Engineer: The target is a transcription regulator TrmB N-terminal domain-containing protein from Caldalkalibacillus, possibly just one domain: MPCTQPESFLSSTEIRFYLQALLDQPLTETELSKQVQHPLFKVRSTVRELARLGYVQQEEHVSLTEKGLTYLRGAQETQDT

The starting binder is an antibody Fv, numbered sequentially along each chain: VH: EVQLVQSGAEVKKPGASVKVSCKASGYTFLLYSMHWVRQAPGQGLEWMGRISPVSGSTNYAQKFQGRVTMTRDTSISTAYMELSRLRSDDTAVYYCARNFLEYWGQGTLVTVSS VL: QSVLTQPPSVSEAPRQRVTISCSGSSSNAGEIRFHWYQQLPGKAPKLLIYYNYFRFAGVSDRFSGSKSGTSASLAISGLQSEDEADYYCAAADSRTGEWVFGGGTKLTVL

A model of the two together, with the target as the first chain:
């Protein structure tokens, strides 16, 4: 069987928190830091991991991929609590 | 159930301002952006801007820059849109809508006439 | 500014299929994500399709969305008189975050 996405240091709750902040607009890392109220170094680390997981892409702005949107929808449907 | 309940219809003179409220219930207000969209009689939909409730950050359509102010009061789960220096072509129904515009308020008719 | 172009009207017979086009252009980097709304007379719009393809909860599977480059289409199969409405496409600019609506399409079921 193919494996699912490799394990991450991010919890599903933290993944959803960041992806939710990107739903209706892309954000720079600085804007995202303000939006989620986390220090920029944590935001950069988190975005790098989200990109590794394939949930976001980054040029000037961080934006959701279709995989990221699908994850967010799936997490809501199965609710991890 | 998600509900967005807006303030009542308003009649204004040119040059005045209007402030429309949108009270949210049935969900966690801080998690979802709030948009404002208007529709002049017999016309299409026009996006005005959005506000993030958690940060208060706003993004306004270029057409409304300098005339629109969007705010929120997180303690009562309410978003506000204020439009200043009204003119007759601002006569429209003003809607609030959440996130991907998947839930809409009932609309607030603002009539601007002399 | 971005512009989304829709035909002003389309018509088709009951039980047939109609498509409504939404043509945009993008000179900016990033992926365009289209959403589709139905507006019945005197009512607020309601979401049909979001992020190009996904049907919102409770929306009939007679509605479907597709995307090609900077253009999108809404398809409605098995047309019913209740489908007579105005239909709007919308997109958020992936760089600026500004939203724009198409001009709307009036669907008549003959």
């Amino acid at each position: 069987m193919p494996c699912t996405q490799p394990e991450s240091f991010l919890s599903s709750t933290e993944i959803r928190f960041y992806l939710q902040a990107l739903l209706d607009q892309p954000l720079t890392e600085t804007e995202l830091s303000k939006q989620v109220q986390h220090p920029l170094f944590k935001v950069r680390s988190t975005v790098r991991e989200l990109a590794r997981l394939g949930y976001v892409q980054q040029e000037e702005h961080v934006s959701l991929t279709e995989k990221g949107l699908t994850y967010l929808r799936g997490a809501q449907e199965t609710q991890d609590t | 159930e998600v509900q967005l309940v807006q303030s009542g219809a308003e009649v204004k003179k040119p040059g005045a301002s209007v402030k429309v409220s949108c009270k949210a219930s049935g969900y966690t207000f801080l998690l979802y952006s709030m948009h404002w969209v208007r529709q002049a009689p017999g016309q299409g939909l026009e996006w005005m801007g959005r506000i993030s409730p958690v940060s208060g950050s706003t993004n306004y359509a270029q057409k409304f820059q300098g005339r629109v102010t969007m705010t929120r009061d997180t303690s009562i789960s309410t978003a506000y849109m204020e439009l200043s220096r009204l003119r007759s072509d601002d006569t429209a129904v003003y809607y609030c809508a959440r996130n991907f515009l998947e839930y809409w308020g009932q609309g607030t008719l603002v009539t601007v006439s002399s | 500014q971005s512009v989304l172009t829709q035909p002003p009207s389309v018509s088709e017979a009951p039980r047939q299929r109609v498509t409504i086009s939404c043509s945009g252009s993008s000179s900016n980097a990033g992926e365009i994500r289209f959403h589709w709304y139905q507006q019945l007379p005197g009512k607020a719009p309601k979401l049909l399709i979001y992020y190009n393809y996904f049907r919102f909860a409770g929306v009939s599977d007679r509605f479907s969305g597709s995307k090609s480059g900077t253009s999108a289409s809404l398809a409605i199969s098995g047309l019913q008189s209740e489908d007579e409405a105005d239909y709007y496409c919308a997109a958020a600019d992936s760089r600026t975050g500004e939203w724009v609506f198409g001009g709307g399409t009036k669907l008549t079921v003959l």

Where do they meet?

Analyst: Around the target's loop at D24 and Q25, with its helical L23 and L69 and strand residue L64 nearby. Structures and outcomes here are computed rather than measured, each effect reflecting how a structure prediction model scores the interface.

Engineer: What does VL R95->S do? That CDR-L3 arginine only grazes target P26 and H61.

Analyst: The variant is inferior by the score, so the start remains the working design. No reliable pose emerges, and such faint contacts don't explain the loss.

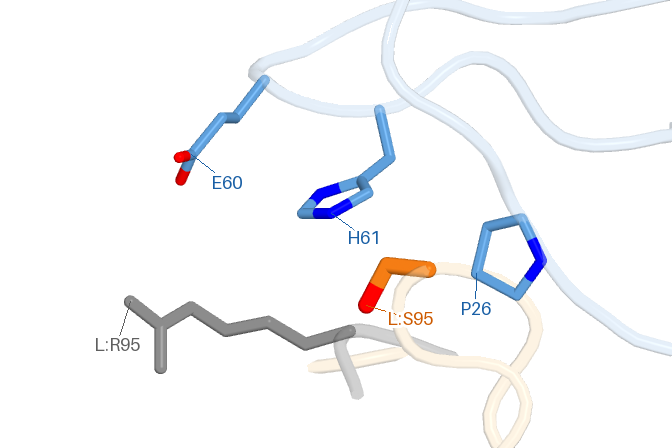
VL R95->S near target P26, E60 and H61, with the old side chain gray, the new one orange and target residues blue. These views use one predicted model apiece and draw its polar contacts as dashes; the description keeps to bonds found in a majority of the models.

Engineer: And VL D93->R, where the aspartate just brushes target P26?

Analyst: It too scores as inferior, with an uncertain pose. Reversing the charge may disturb CDR-L3, but the contacts offer no explanation.

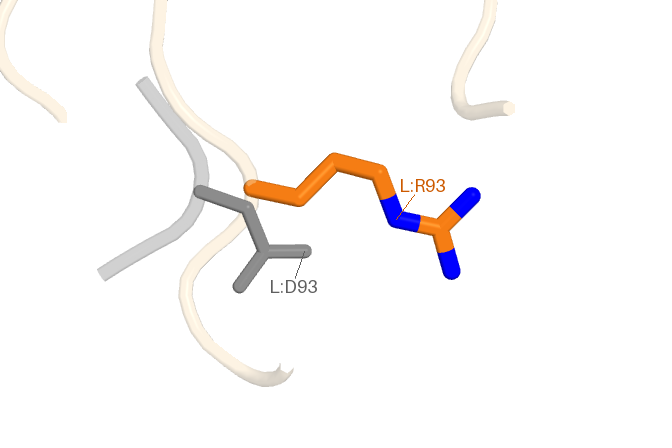
VL D93->R, with no target residue near enough to draw.

Engineer: VH R50->K comes with VL R33->S. The first arginine hydrogen-bonds to target Q25, the second to the backbone of target L64, and each also rests against its partner.

Analyst: By the score, the pair is inferior. The model cannot place it confidently. Shorter side chains may miss those partners, though neither mutation can be blamed alone.

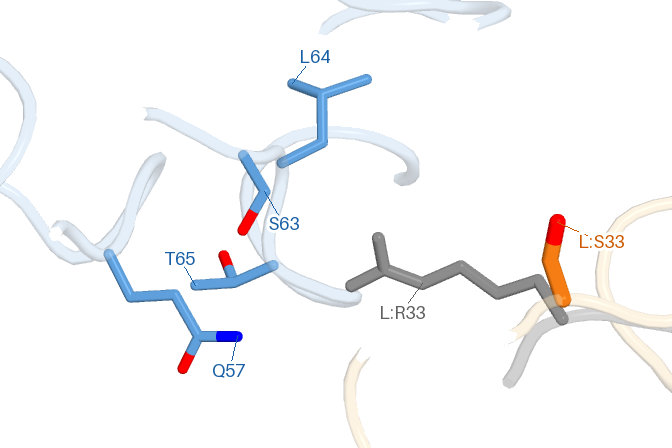
VL R33->S beside target Q57, S63, L64 and T65.

Engineer: What about VL S94->A? The serine lightly touches target P26.

Analyst: That is inferior to the start by the score, and its placement is unsettled. Only a hydroxyl goes, and the contacts don't show why it matters.

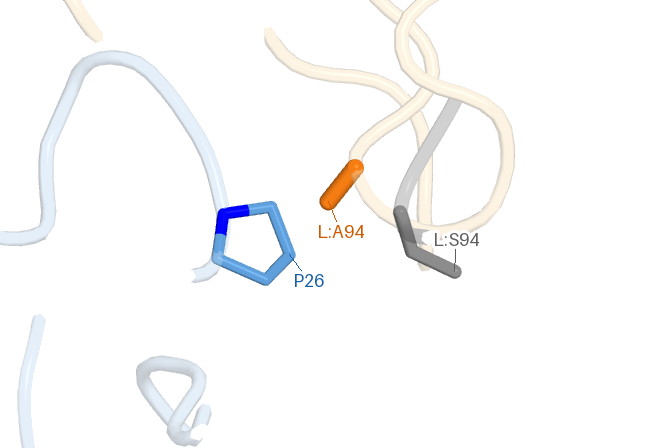
VL S94->A next to target P26.

Engineer: In CDR-H1, VH S33 hydrogen-bonds to target D24. How does VH S33->T fare?

Analyst: The score rates it inferior, and there is no dependable pose. Threonine keeps the hydroxyl, so its extra methyl may crowd a tight spot.

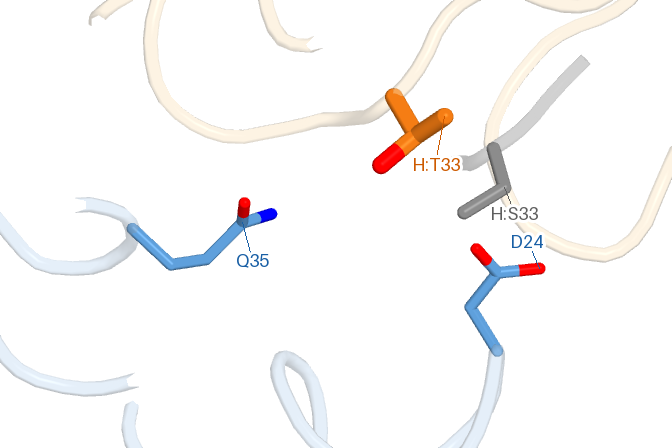
VH S33->T with target D24 and Q35.

Engineer: And VL A92->Y, in CDR-L3? The alanine hardly reaches target D24.

Analyst: It is far superior by the score and becomes the working design. The tyrosine lies against target Q25 and P26, and the pose shifts. VH V54 now meets target Q35 and Q37, while VL W99 gains packing against target D24. Aromatic rings suit proline and amide surfaces, so this one probably fills space that alanine leaves empty.

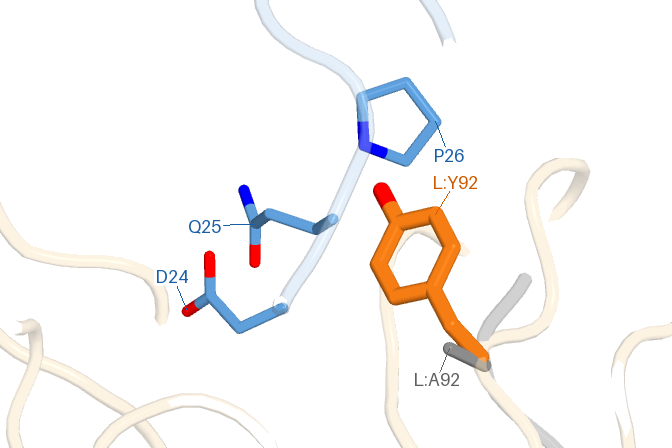
VL A92->Y alongside target D24, Q25 and P26.

Engineer: What about VH N99->W, in CDR-H3? The asparagine skims target L23 and D24.

Analyst: This one is far inferior to the working design by the score. No trustworthy pose results. Despite the light contact, there may be little room for a large side chain.

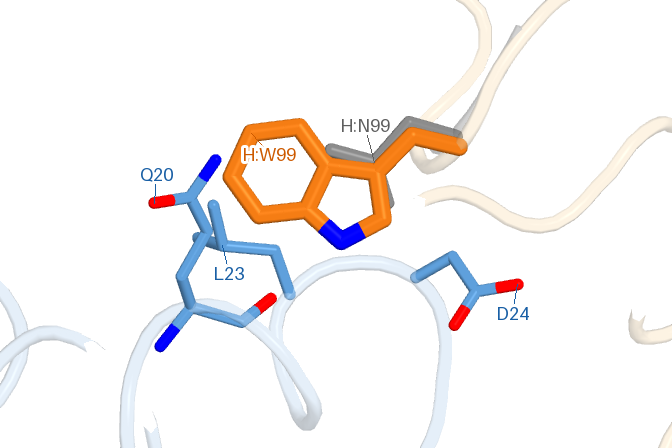
VH N99->W near target Q20, L23 and D24.

Engineer: VH S33->R replaces the serine hydrogen-bonded to target D24. What happens?

Analyst: It scores as far inferior, with no settled pose. Arginine could in principle pair with aspartate, but this result and the threonine one suggest the position needs something small.

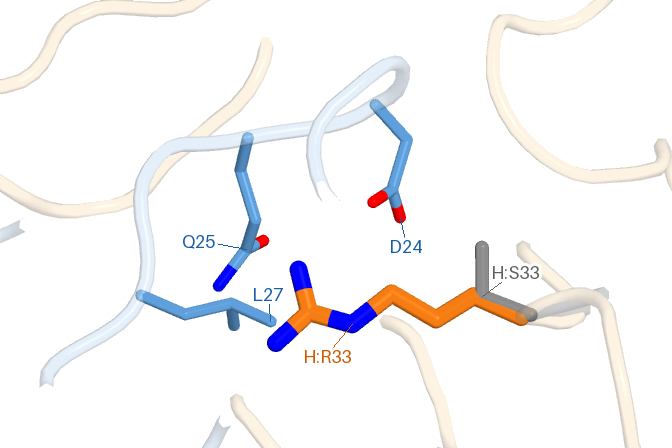
VH S33->R with target D24, Q25 and L27.

Engineer: Its neighbor VH Y32 hydrogen-bonds to target Q20 and lies against it. What does VH Y32->R give?

Analyst: A far inferior variant by the score. Arginine keeps a hydrogen bond to target Q20 but loses the packing. Target D24 also loses packing from VH H35 and its backbone hydrogen bond with VL W99. The ring probably helps seat the wider interface.

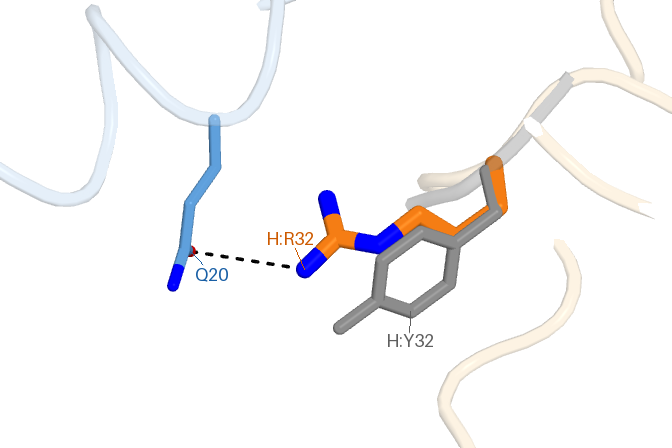
VH Y32->R beside target Q20.

Engineer: Take VH L31->N with VL Y53->H. The leucine rests on target F17, and the CDR-L2 tyrosine grazes target E66.

Analyst: Together they are superior by the score, and both enter the working design. VL H53 hydrogen-bonds to target E66, which VL F54 now packs against too. VH N31 only brushes target F17 and Q35. A polar partner for the glutamate may outweigh the lost hydrophobic contact, but neither mutation is tested alone.

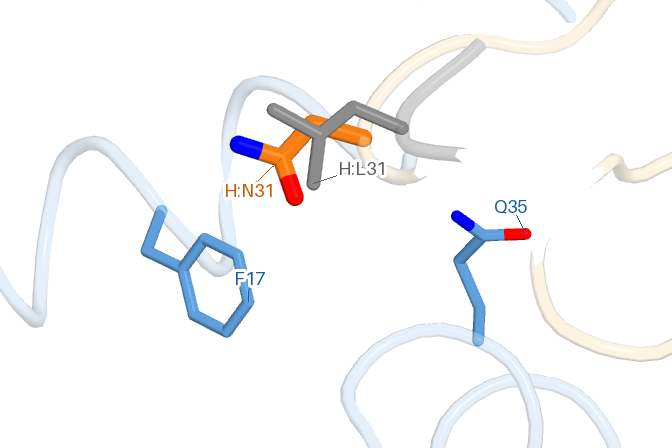
VH L31->N near target F17 and Q35.

Engineer: How about VH F100->Y with VL Y92->S? The phenylalanine sits against target L23 and D24, and the VL tyrosine against target Q25 and P26.

Analyst: By the score, that combination is far inferior. Its pose is unresolved. Serine presumably reopens the gap that alanine leaves at VL 92, and the added hydroxyl at VH 100 may be hard to bury, but their effects can't be separated.

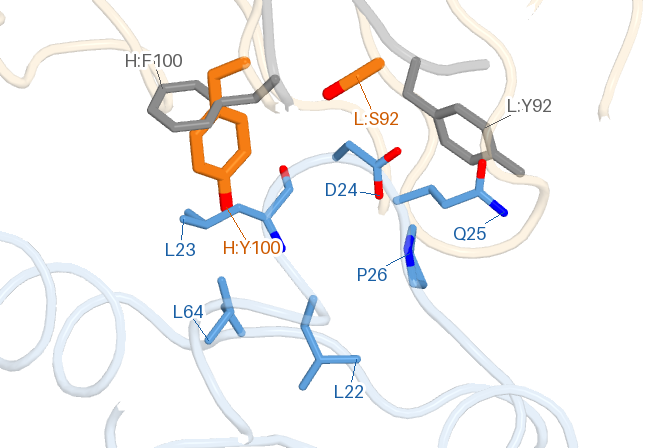
VH F100->Y and VL Y92->S among target L22, L23, D24, Q25, P26 and L64.

Engineer: VH Y32->E is paired with VH V54->G. The tyrosine has its hydrogen bond and packing with target Q20, and the CDR-H2 valine leans on target Q35 and Q37.

Analyst: The variant comes out far inferior by the score. In a shifted pose, VH E32 contacts target Q20 without the hydrogen bond, and VH G54 offers a backbone hydrogen bond to target Q37 in place of packing. Losing the ring, the valine's surface or both likely loosens the fit.

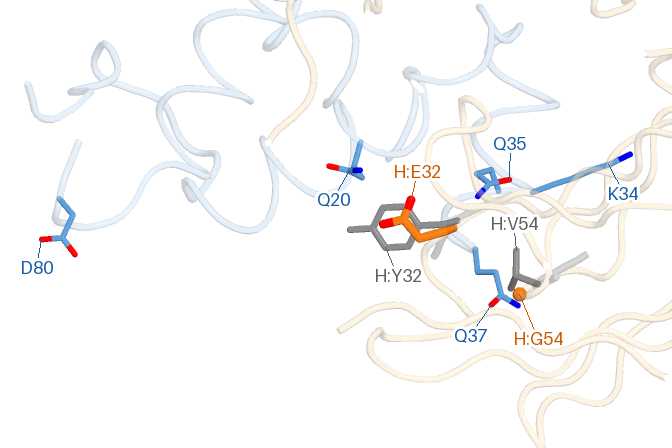
VH Y32->E and VH V54->G with target Q20, K34, Q35, Q37 and D80.

Engineer: Also in CDR-H2, VH S52 hydrogen-bonds to target Q35. What does VH S52->R do?

Analyst: It is superior by the score and joins the working design. The arginine forms a salt bridge with target D24 and a hydrogen bond to target Q25. New hydrogen bonds also link VL Y92 to target Q25 and the VH N31 backbone to target Q35. In exchange, target D24 loses a salt bridge with VH R50, and its hydrogen bond and packing with VH H35. Position 52 may be the better place from which to reach the aspartate.

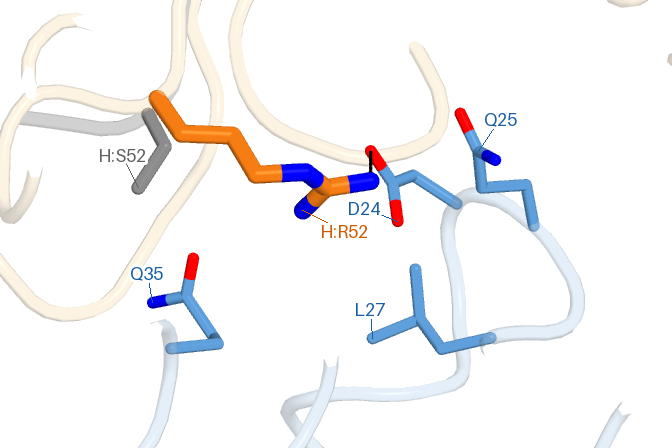
VH S52->R near target D24, Q25, L27 and Q35.

Engineer: And VL Y51->I? The tyrosine hydrogen-bonds to the backbone of target L23 and nestles against target L23 and L69.

Analyst: The score marks it far inferior, and the model finds no convincing placement. Isoleucine is hydrophobic but lacks the hydroxyl and the ring's reach, so greasiness alone seems insufficient.

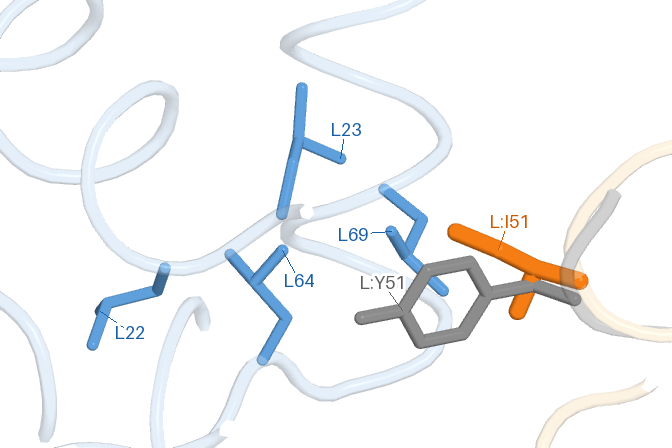
VL Y51->I among target L22, L23, L64 and L69.

Engineer: What about VH N99->R with VL F54->Y? The asparagine lightly touches target Q20, L23 and D24, and the phenylalanine rests on target L69 and R73.

Analyst: The pair is far inferior by the score. The pose moves, with VH R99 hydrogen-bonding to the backbone of target L23 and pressing against target L69, while VL Y54 hydrogen-bonds to target E60. Hydrogen bonds disappear between the VH L30 backbone and target Q35, VH Y32 and target Q20, and VL H53 and target E66. Bulk at VH 99 may displace the antibody, consistent with the tryptophan result, though the VL mutation could also contribute.

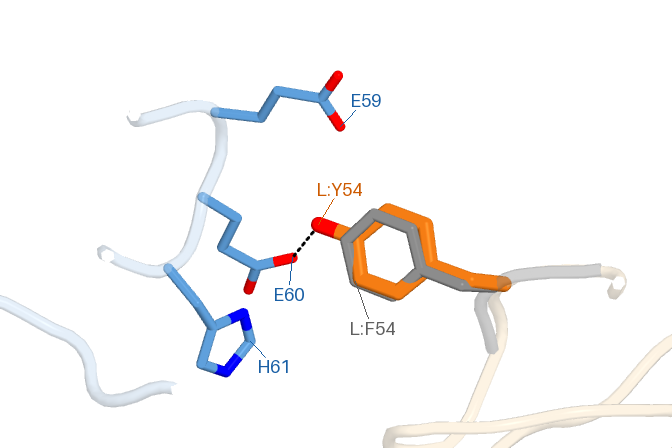
VL F54->Y beside target E59, E60 and H61.

Engineer: Which design is best overall?

Analyst: The one carrying VH L31->N, VH S52->R, VL Y53->H and VL A92->Y. It is far superior to the start by the score, with a confidently predicted interface: VH: EVQLVQSGAEVKKPGASVKVSCKASGYTFLNYSMHWVRQAPGQGLEWMGRIRPVSGSTNYAQKFQGRVTMTRDTSISTAYMELSRLRSDDTAVYYCARNFLEYWGQGTLVTVSS VL: QSVLTQPPSVSEAPRQRVTISCSGSSSNAGEIRFHWYQQLPGKAPKLLIYYNHFRFAGVSDRFSGSKSGTSASLAISGLQSEDEADYYCAAYDSRTGEWVFGGGTKLTVL

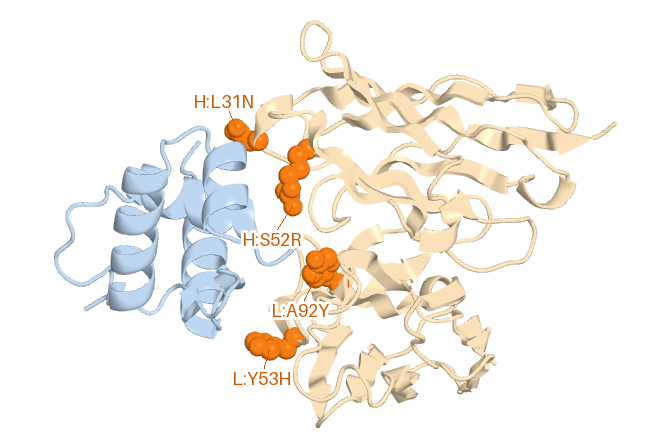
The whole final complex, with the target pale blue, the binder pale orange and side chains that differ from the start as orange spheres.

Engineer: So what does this target want from a binder?

Analyst: The predictions favor surrounding its D24, Q25 and P26 loop. That means an aromatic ring at VL 92, a long positive side chain at VH 52, a small hydroxyl at VH 33, and VL W99 bonding to the loop's backbone.

Around that center, they favor aromatic packing: VH F100 and VL Y51 on target L23, VL F54 on target L69 and R73. Hydrogen bonds run from VH Y32 to target Q20 and from VL H53 to target E66, while VH V54 covers target Q35 and Q37. Several of these preferences rest only on modelled contacts or paired mutations.

The predictions argue against enlarging VH S33 or VH N99, giving up the tyrosines at VH 32 and VL 51, and assuming that lightly touching positions such as VL 93 to 95 are free to change.